Changes to a minibinder against a Ruficoccus TlpA family protein

The target is a TlpA family protein disulfide reductase from Ruficoccus.

Target sequence: MPEITAGIGGQWVNEYWQSKFMQDLSVPMDKALAVVTDEGKTVTLADLAKGNKAVYIDFWASWCGPCMQAMPELKARAAEYSDKGIVFAGVNLEDQAAAAKVGTELDIASTKINWLLETPDFALSDMLNVASIPQVALVAPSGEILWLGHPADPALVDELNKLTAN

Starting binder sequence: SRYRRIAAAIRRVVREASDPGGDKMPLKERKFLMRRANNPENISAEEKEFILFLAEHFGVDASELRRLLQ

Backbone model:
Amino acid sequence: MPEITAGIGGQWVNEYWQSKFMQDLSVPMDKALAVVTDEGKTVTLADLAKGNKAVYIDFWASWCGPCMQAMPELKARAAEYSDKGIVFAGVNLEDQAAAAKVGTELDIASTKINWLLETPDFALSDMLNVASIPQVALVAPSGEILWLGHPADPALVDELNKLTAN
Amino acid sequence: SRYRRIAAAIRRVVREASDPGGDKMPLKERKFLMRRANNPENISAEEKEFILFLAEHFGVDASELRRLLQ
């Protein structure tokens, strides 16, 4: 066993085992994600993926300065790739009020970005082993993780270009 | 209700810890707090103490929260 660094309340042991099995996991495509702008409405990643090559999932929170600095790039990517079979989702790790405020400030309604809340128990970001934000996942309709990492990593654009090539 | 106030107070801890002069609560602890805010009726005594510890450690005024969690 690798050396285990102590964490609060022993939680790091559970995180170690989740990480060990991460490569065999698939994204829970059927979990209902609340639509920020439409109280009571939900959508699943399976719904979003229908007819598309991948779902581009941006995990963010309003308290994350680097996330806010990356929003213009998220909007630019959504504008470029949404018509090429990539469906975009901004998944907020807070609550409806915080996500709605940012969505208004950024004029998300003018974009093709789906503005969503994470599940209340954080099932999606936990399954994807999202340990820090900003973080982007590219997920196939099958639930396969095509790419996972920081949105500033140039490999993300390389993957988007591969997915959208003829 | 009391649970709604508990939830709001915990969410304030997460928000205020985000900006106190570069104080950097890790995502794992922020998610822990948000899970408790999303289910305030099921917070154990140990969890209550940890919530207050996180608030104080990251320089957030926890006086209302301490009162609510008693």

All structures and shifts in binding described here come from a computational model judging predicted interfaces, and none is measured.

The first candidate makes the changes S18->G/D23->K/R36->Q in the starting binder, and they seem to help predicted binding. Loop residue S18 only grazes target W63, and glycine gives that up, while positions 23 and 36 have no lasting contact before or after. Binder R11 now packs against its salt-bridge partner, target D95, so the benefit may be indirect. This design becomes the reference, the best so far, on which further changes are made.

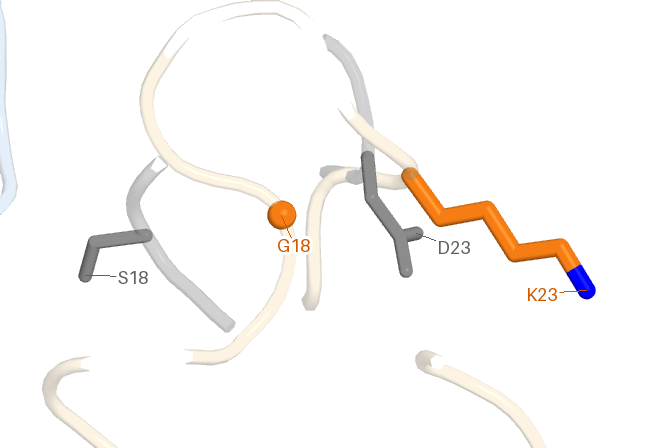
S18->G and D23->K, with old side chains gray and new ones orange; target residues, blue in close-ups, are too distant to appear here. In every panel, a dashed line is a polar contact in that particular model; the discussion ignores those that don't recur across predictions.

After K31->I/M34->R/E47->M, predicted binding is sharply reduced, and the binder cannot be placed reliably. In the reference, K31 on helix 2 lies against target F122, hydrogen-bonds to target S125 and forms a salt bridge with target D126. Isoleucine cannot supply those polar bonds, and arginine may disturb the fit of binder M34 against target E94 and F122.

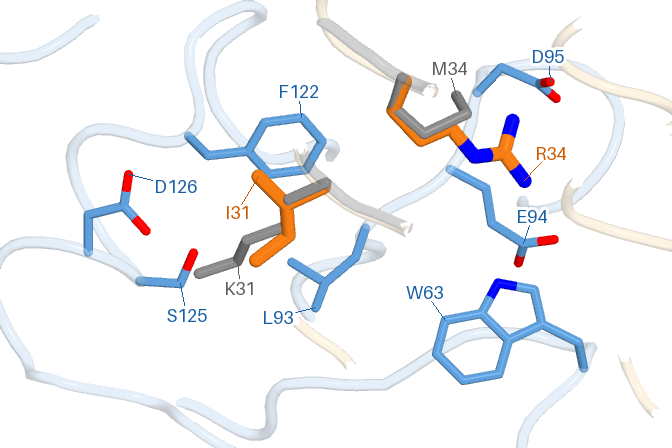
K31->I and M34->R near target E94, F122, S125 and D126.

The affinity of D19->E/L27->E/E49->A is estimated to be far below that of the reference. Binder L27, also on helix 2, nestles among target W63, L93, V130, A131 and S132. A carboxylate in this largely nonpolar patch is the likeliest problem, since the other changed positions hardly engage the target.

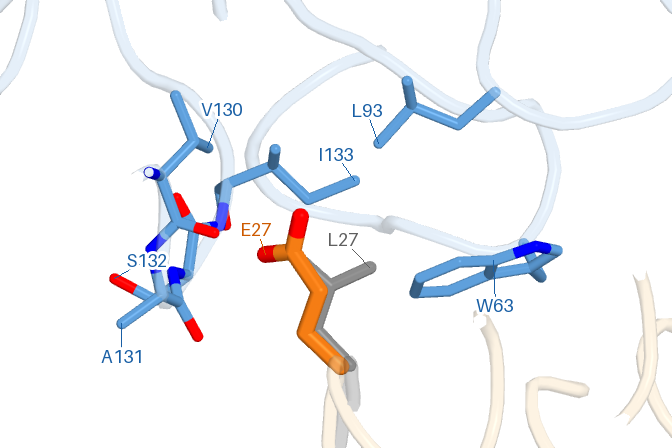
L27->E among target W63, L93, V130 and A131.

The R35->Y/F53->L candidate looks like a long step backward in the model. Binder R35 hydrogen-bonds to the backbone of target D121, rests on target F122 and pairs with target D126. Tyrosine could offer packing but has no positive charge. F53, on the binder's helix 3, touches target M1, so its replacement may also contribute.

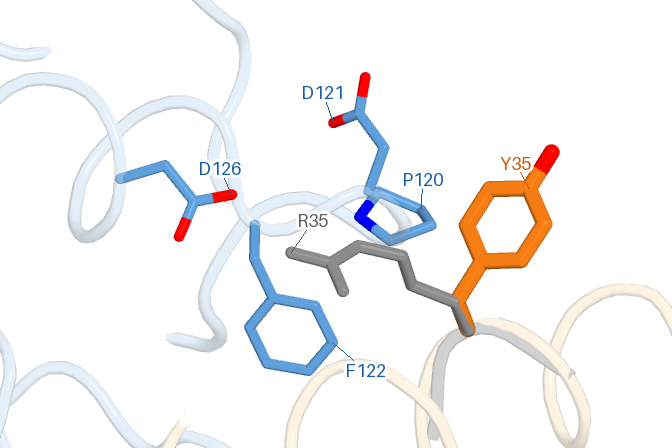
R35->Y beside target P120, D121, F122 and D126.

Swapped into the reference, V14->L/K31->Q/F53->I is predicted to impair binding severely. Glutamine can still hydrogen-bond but cannot form the salt bridge to target D126. The larger leucine might also crowd target W63, where V14 packs from helix 1, and the contact of binder F53 with target M1 is at risk too.

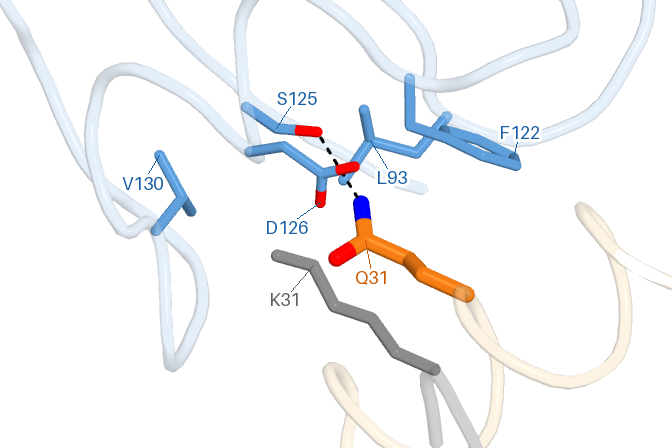
K31->Q with target F122, S125 and D126.

With L27->Q/F50->G, the binder is expected to bind much more weakly than the reference. Glutamine puts a polar amide where leucine meets target W63, L93 and V130. Binder F50 only brushes target I4, but glycine there could destabilize helix 3, so either change may be responsible.

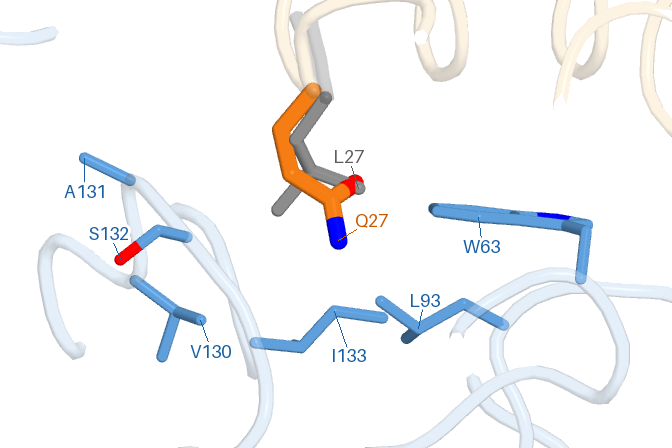
L27->Q facing target W63, L93 and V130.

The pair L27->M/R35->M seems to hurt predicted binding badly. Methionine keeps position 27 hydrophobic, though with a more flexible, unbranched shape. At position 35 it can make neither the salt bridge to target D126 nor the hydrogen bond to target D121, so we cannot tell whether M27 alone would be tolerated.

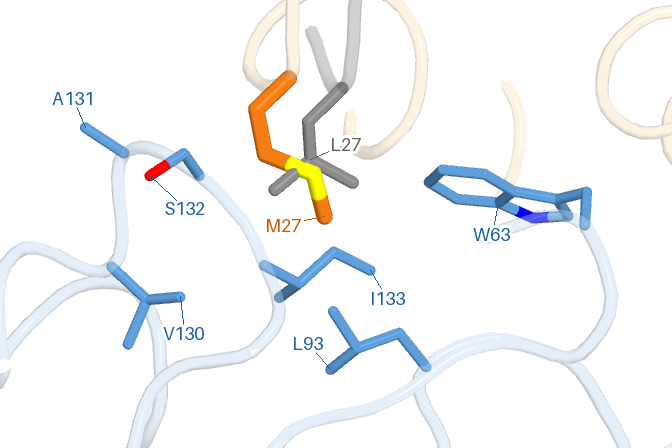
L27->M with target W63, L93, V130 and S132.

Binding after F32->W/F50->Y is computed to improve. Position 32 on helix 2 has no stable target contact with either ring, and Y50 loses the faint touch on target I4. The binder settles into a different pose, but no contact made by these side chains explains the gain. Both changes go forward in the new reference.

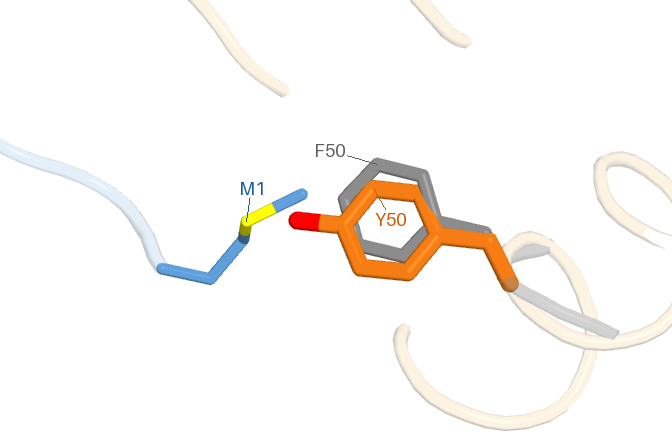
F50->Y with target M1.

For L27->Y/R30->E/N38->D, estimated affinity falls far below the reference, with no convincing bound arrangement. Tyrosine may be too bulky for the leucine's site. Binder R30 lies against target W63, and glutamate is a poorer partner for an aromatic face. Aspartate lacks the amide with which binder N38 donates a hydrogen bond to the backbone of target P120.

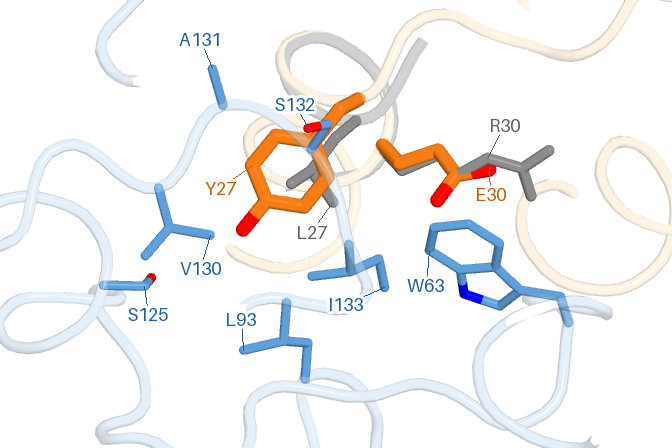
L27->Y and R30->E near target W63, L93 and V130.

The prediction for L27->Q/K28->M/R35->K is a major setback. Binder K28 has no persistent contact in this reference, which points to the other changes. Glutamine again makes position 27 polar, while lysine keeps the charge at 35 but may not span target D121 and D126 as arginine does.

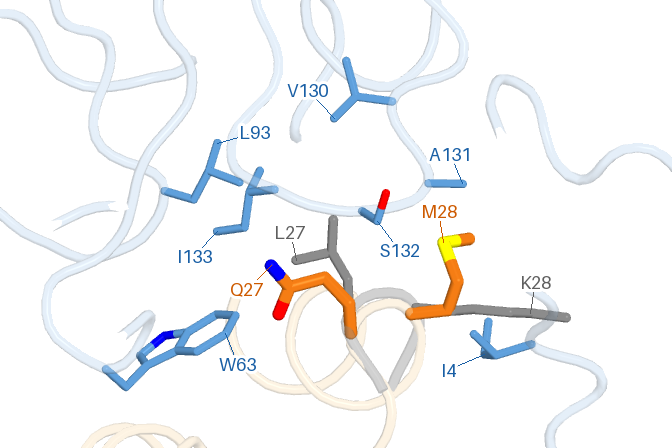
L27->Q and K28->M with target I4, W63, L93 and V130.

Introducing K31->P/R35->N greatly weakens modelled binding. It removes both positive side chains that lie on target F122 and pair with target D126. Proline probably also distorts helix 2, which presents most of the binding surface.

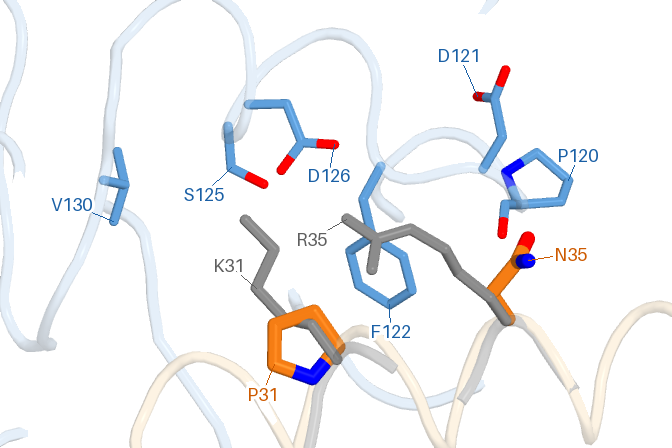
K31->P and R35->N beside target D121, F122, S125 and D126.

The E29->R/R30->E/R35->M candidate is predicted to bind far less well than the reference. It reverses the charges at binder E29, which touches target P2, and binder R30, which leans on target W63. It also strips position 35 of its polar group. Any of these could account for the loss.

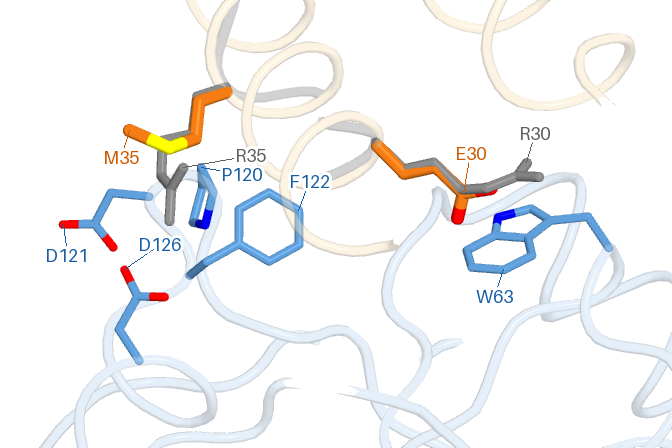
R35->M and R30->E with target W63, D121, F122 and D126.

Together, I43->P/E47->D/Y50->M seem to hurt binding in the model. None of the original residues, in a loop and helix 3, holds a regular target contact. The pose moves, M50 packs against target W12 and V13, and binder W32 reaches target Y16. Added contacts evidently need not make a better design, and these do not explain the decline.

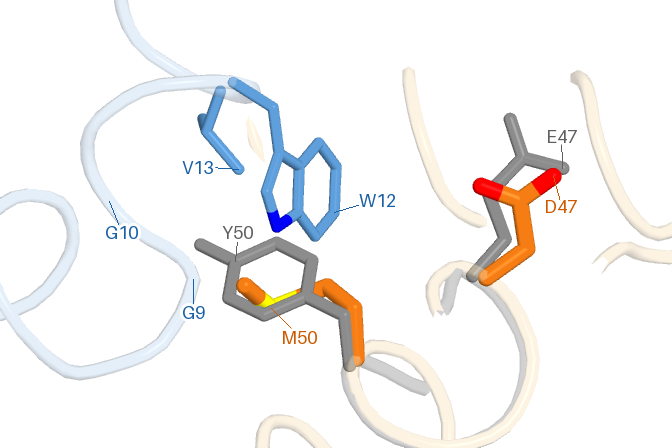
Y50->M and E47->D with target G9, G10, W12 and V13.

Computed binding after R15->H/L27->T/N38->D is much reduced. Threonine is shorter and more polar than leucine and probably fills the patch around target L93 and V130 poorly. Aspartate again removes the donor for the backbone of target P120, whereas binder R15 has only a glancing contact with target W63 to lose.

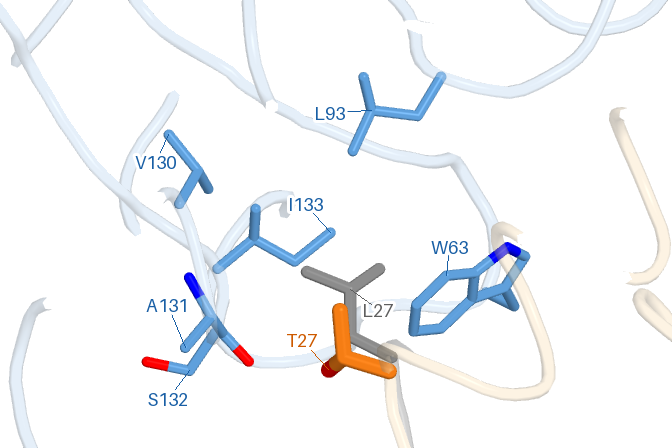
L27->T among target W63, L93, V130 and A131.

The estimated affinity of K31->H/E47->Q/Y50->I is far lower than the reference's. The helix 3 positions make no sustained contact, so suspicion falls mainly on histidine. Shorter than lysine and mostly neutral, it is unlikely to keep the bonds to target S125 and D126, though losing Y50 could matter indirectly.

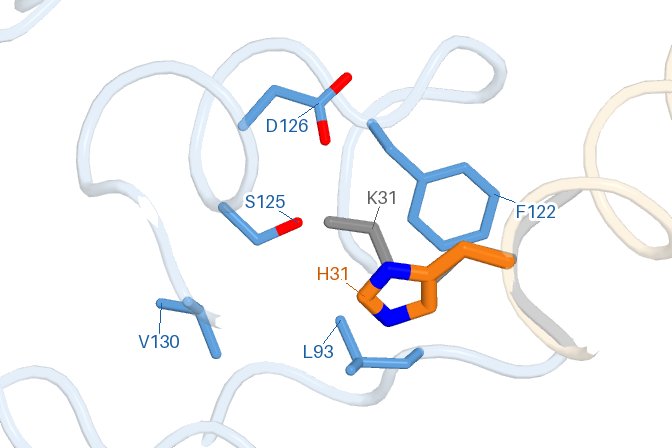
K31->H near target F122, S125 and D126.

The D19->K/E29->M candidate looks like a step backward in predicted binding. Loop position 19 has no settled contact either way, while methionine loses the packing of E29 on target P2 and the binder shifts. That loss, or the removal of two negative charges, may be the cause.

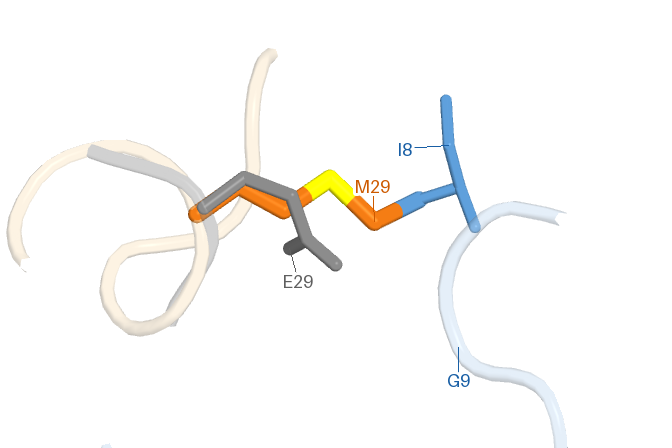
E29->M with target I8 and G9.

Placed in the reference, V14->I/K31->R/W32->F is expected to damage binding heavily. Arginine retains the charge at 31, but its broad head may fit poorly beside target S125 and D126. Isoleucine also adds bulk against target W63, and position 32 reverts to its starting residue, so the cause is not isolated.

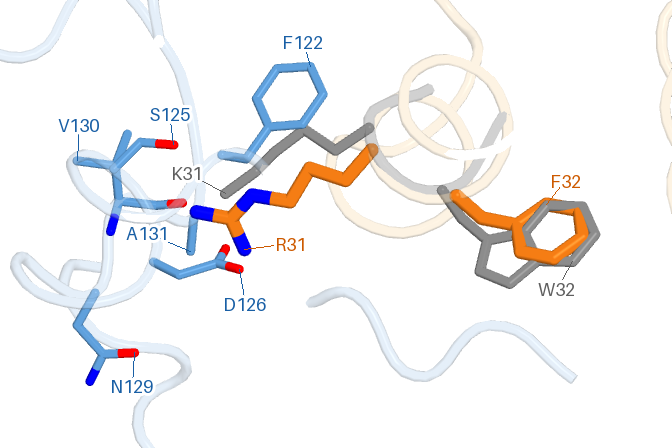
K31->R and W32->F near target F122, S125, D126 and N129.

With E29->D/K31->R, the binder is modelled as binding much more weakly and has no dependable pose. Shortening binder E29 could cost its contact with target P2. Still, a second large loss involving R31 suggests that lysine's shape matters as well as its charge.

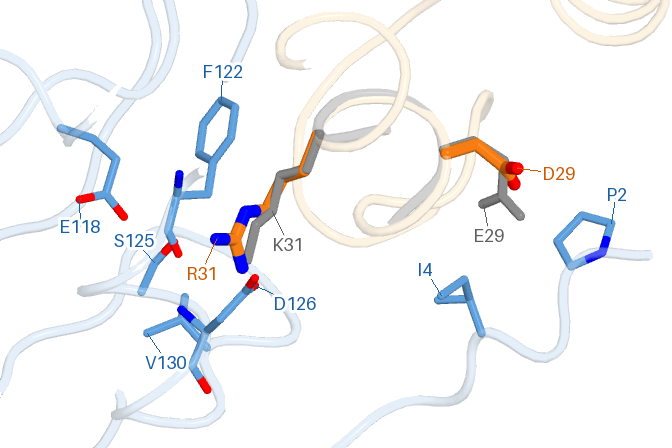
K31->R and E29->D with target P2, F122, S125 and D126.

The changes Y3->D/E47->N/F58->Y seem to help predicted binding, and they are kept. Position 3 is on helix 1 and the others are on helix 3. None engages the target consistently before or after, so the contacts leave this gain unexplained.

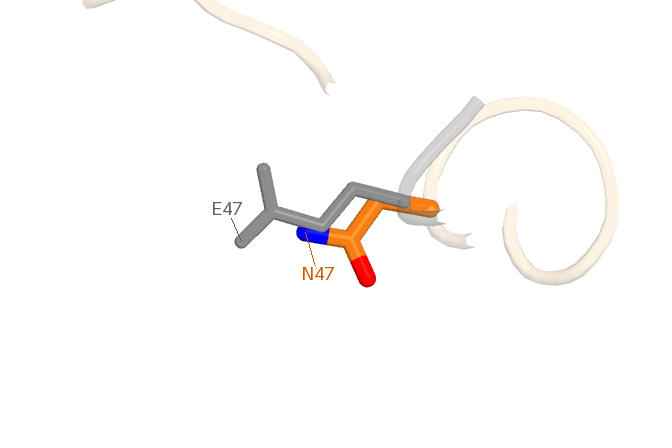
E47->N, with no target residue near enough to be drawn.

That candidate is the best overall, with a confidently modelled interface and far better predicted binding than the start. It carries Y3->D/S18->G/D23->K/F32->W/R36->Q/E47->N/F50->Y/F58->Y.

Final binder sequence: SRDRRIAAAIRRVVREAGDPGGKKMPLKERKWLMRQANNPENISAENKEYILFLAEHYGVDASELRRLLQ

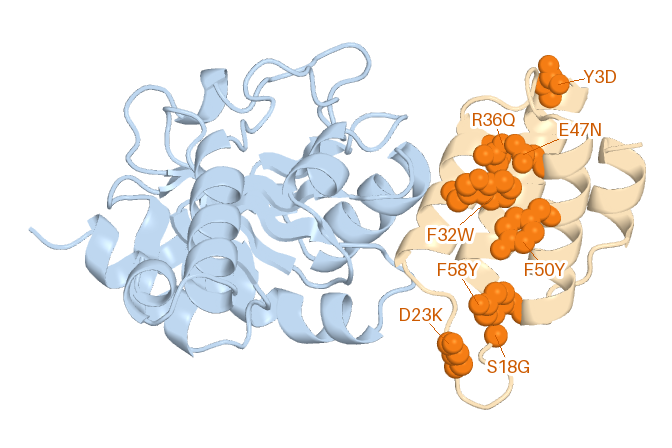
The final complex, with the target pale blue, the binder pale orange and side chains that differ from the start as orange spheres.

For this target, the predictions favor keeping the binding face of helix 2 intact. That means leucine at 27 for the patch around target W63, L93 and V130, lysine at 31 for target F122, S125 and D126, and arginine at 35 for target F122, D126 and the D121 backbone. Around them, binder V14 and R30 pack on target W63, binder M34 covers target E94 and F122, the amide of binder N38 bonds to the backbone of target P120, and binder R11 pairs with target D95.

The predictions argue against polar or bulky residues at 27, loss of positive charge at 31 or 35, and even conservative swaps at these sites. Every candidate altering one of them falls far behind, although each also carries other changes and none gives a trustworthy pose, so the individual preferences remain inferences. The predicted gains all come from grouped changes at positions with little or no target contact, leaving the central side chains as they are.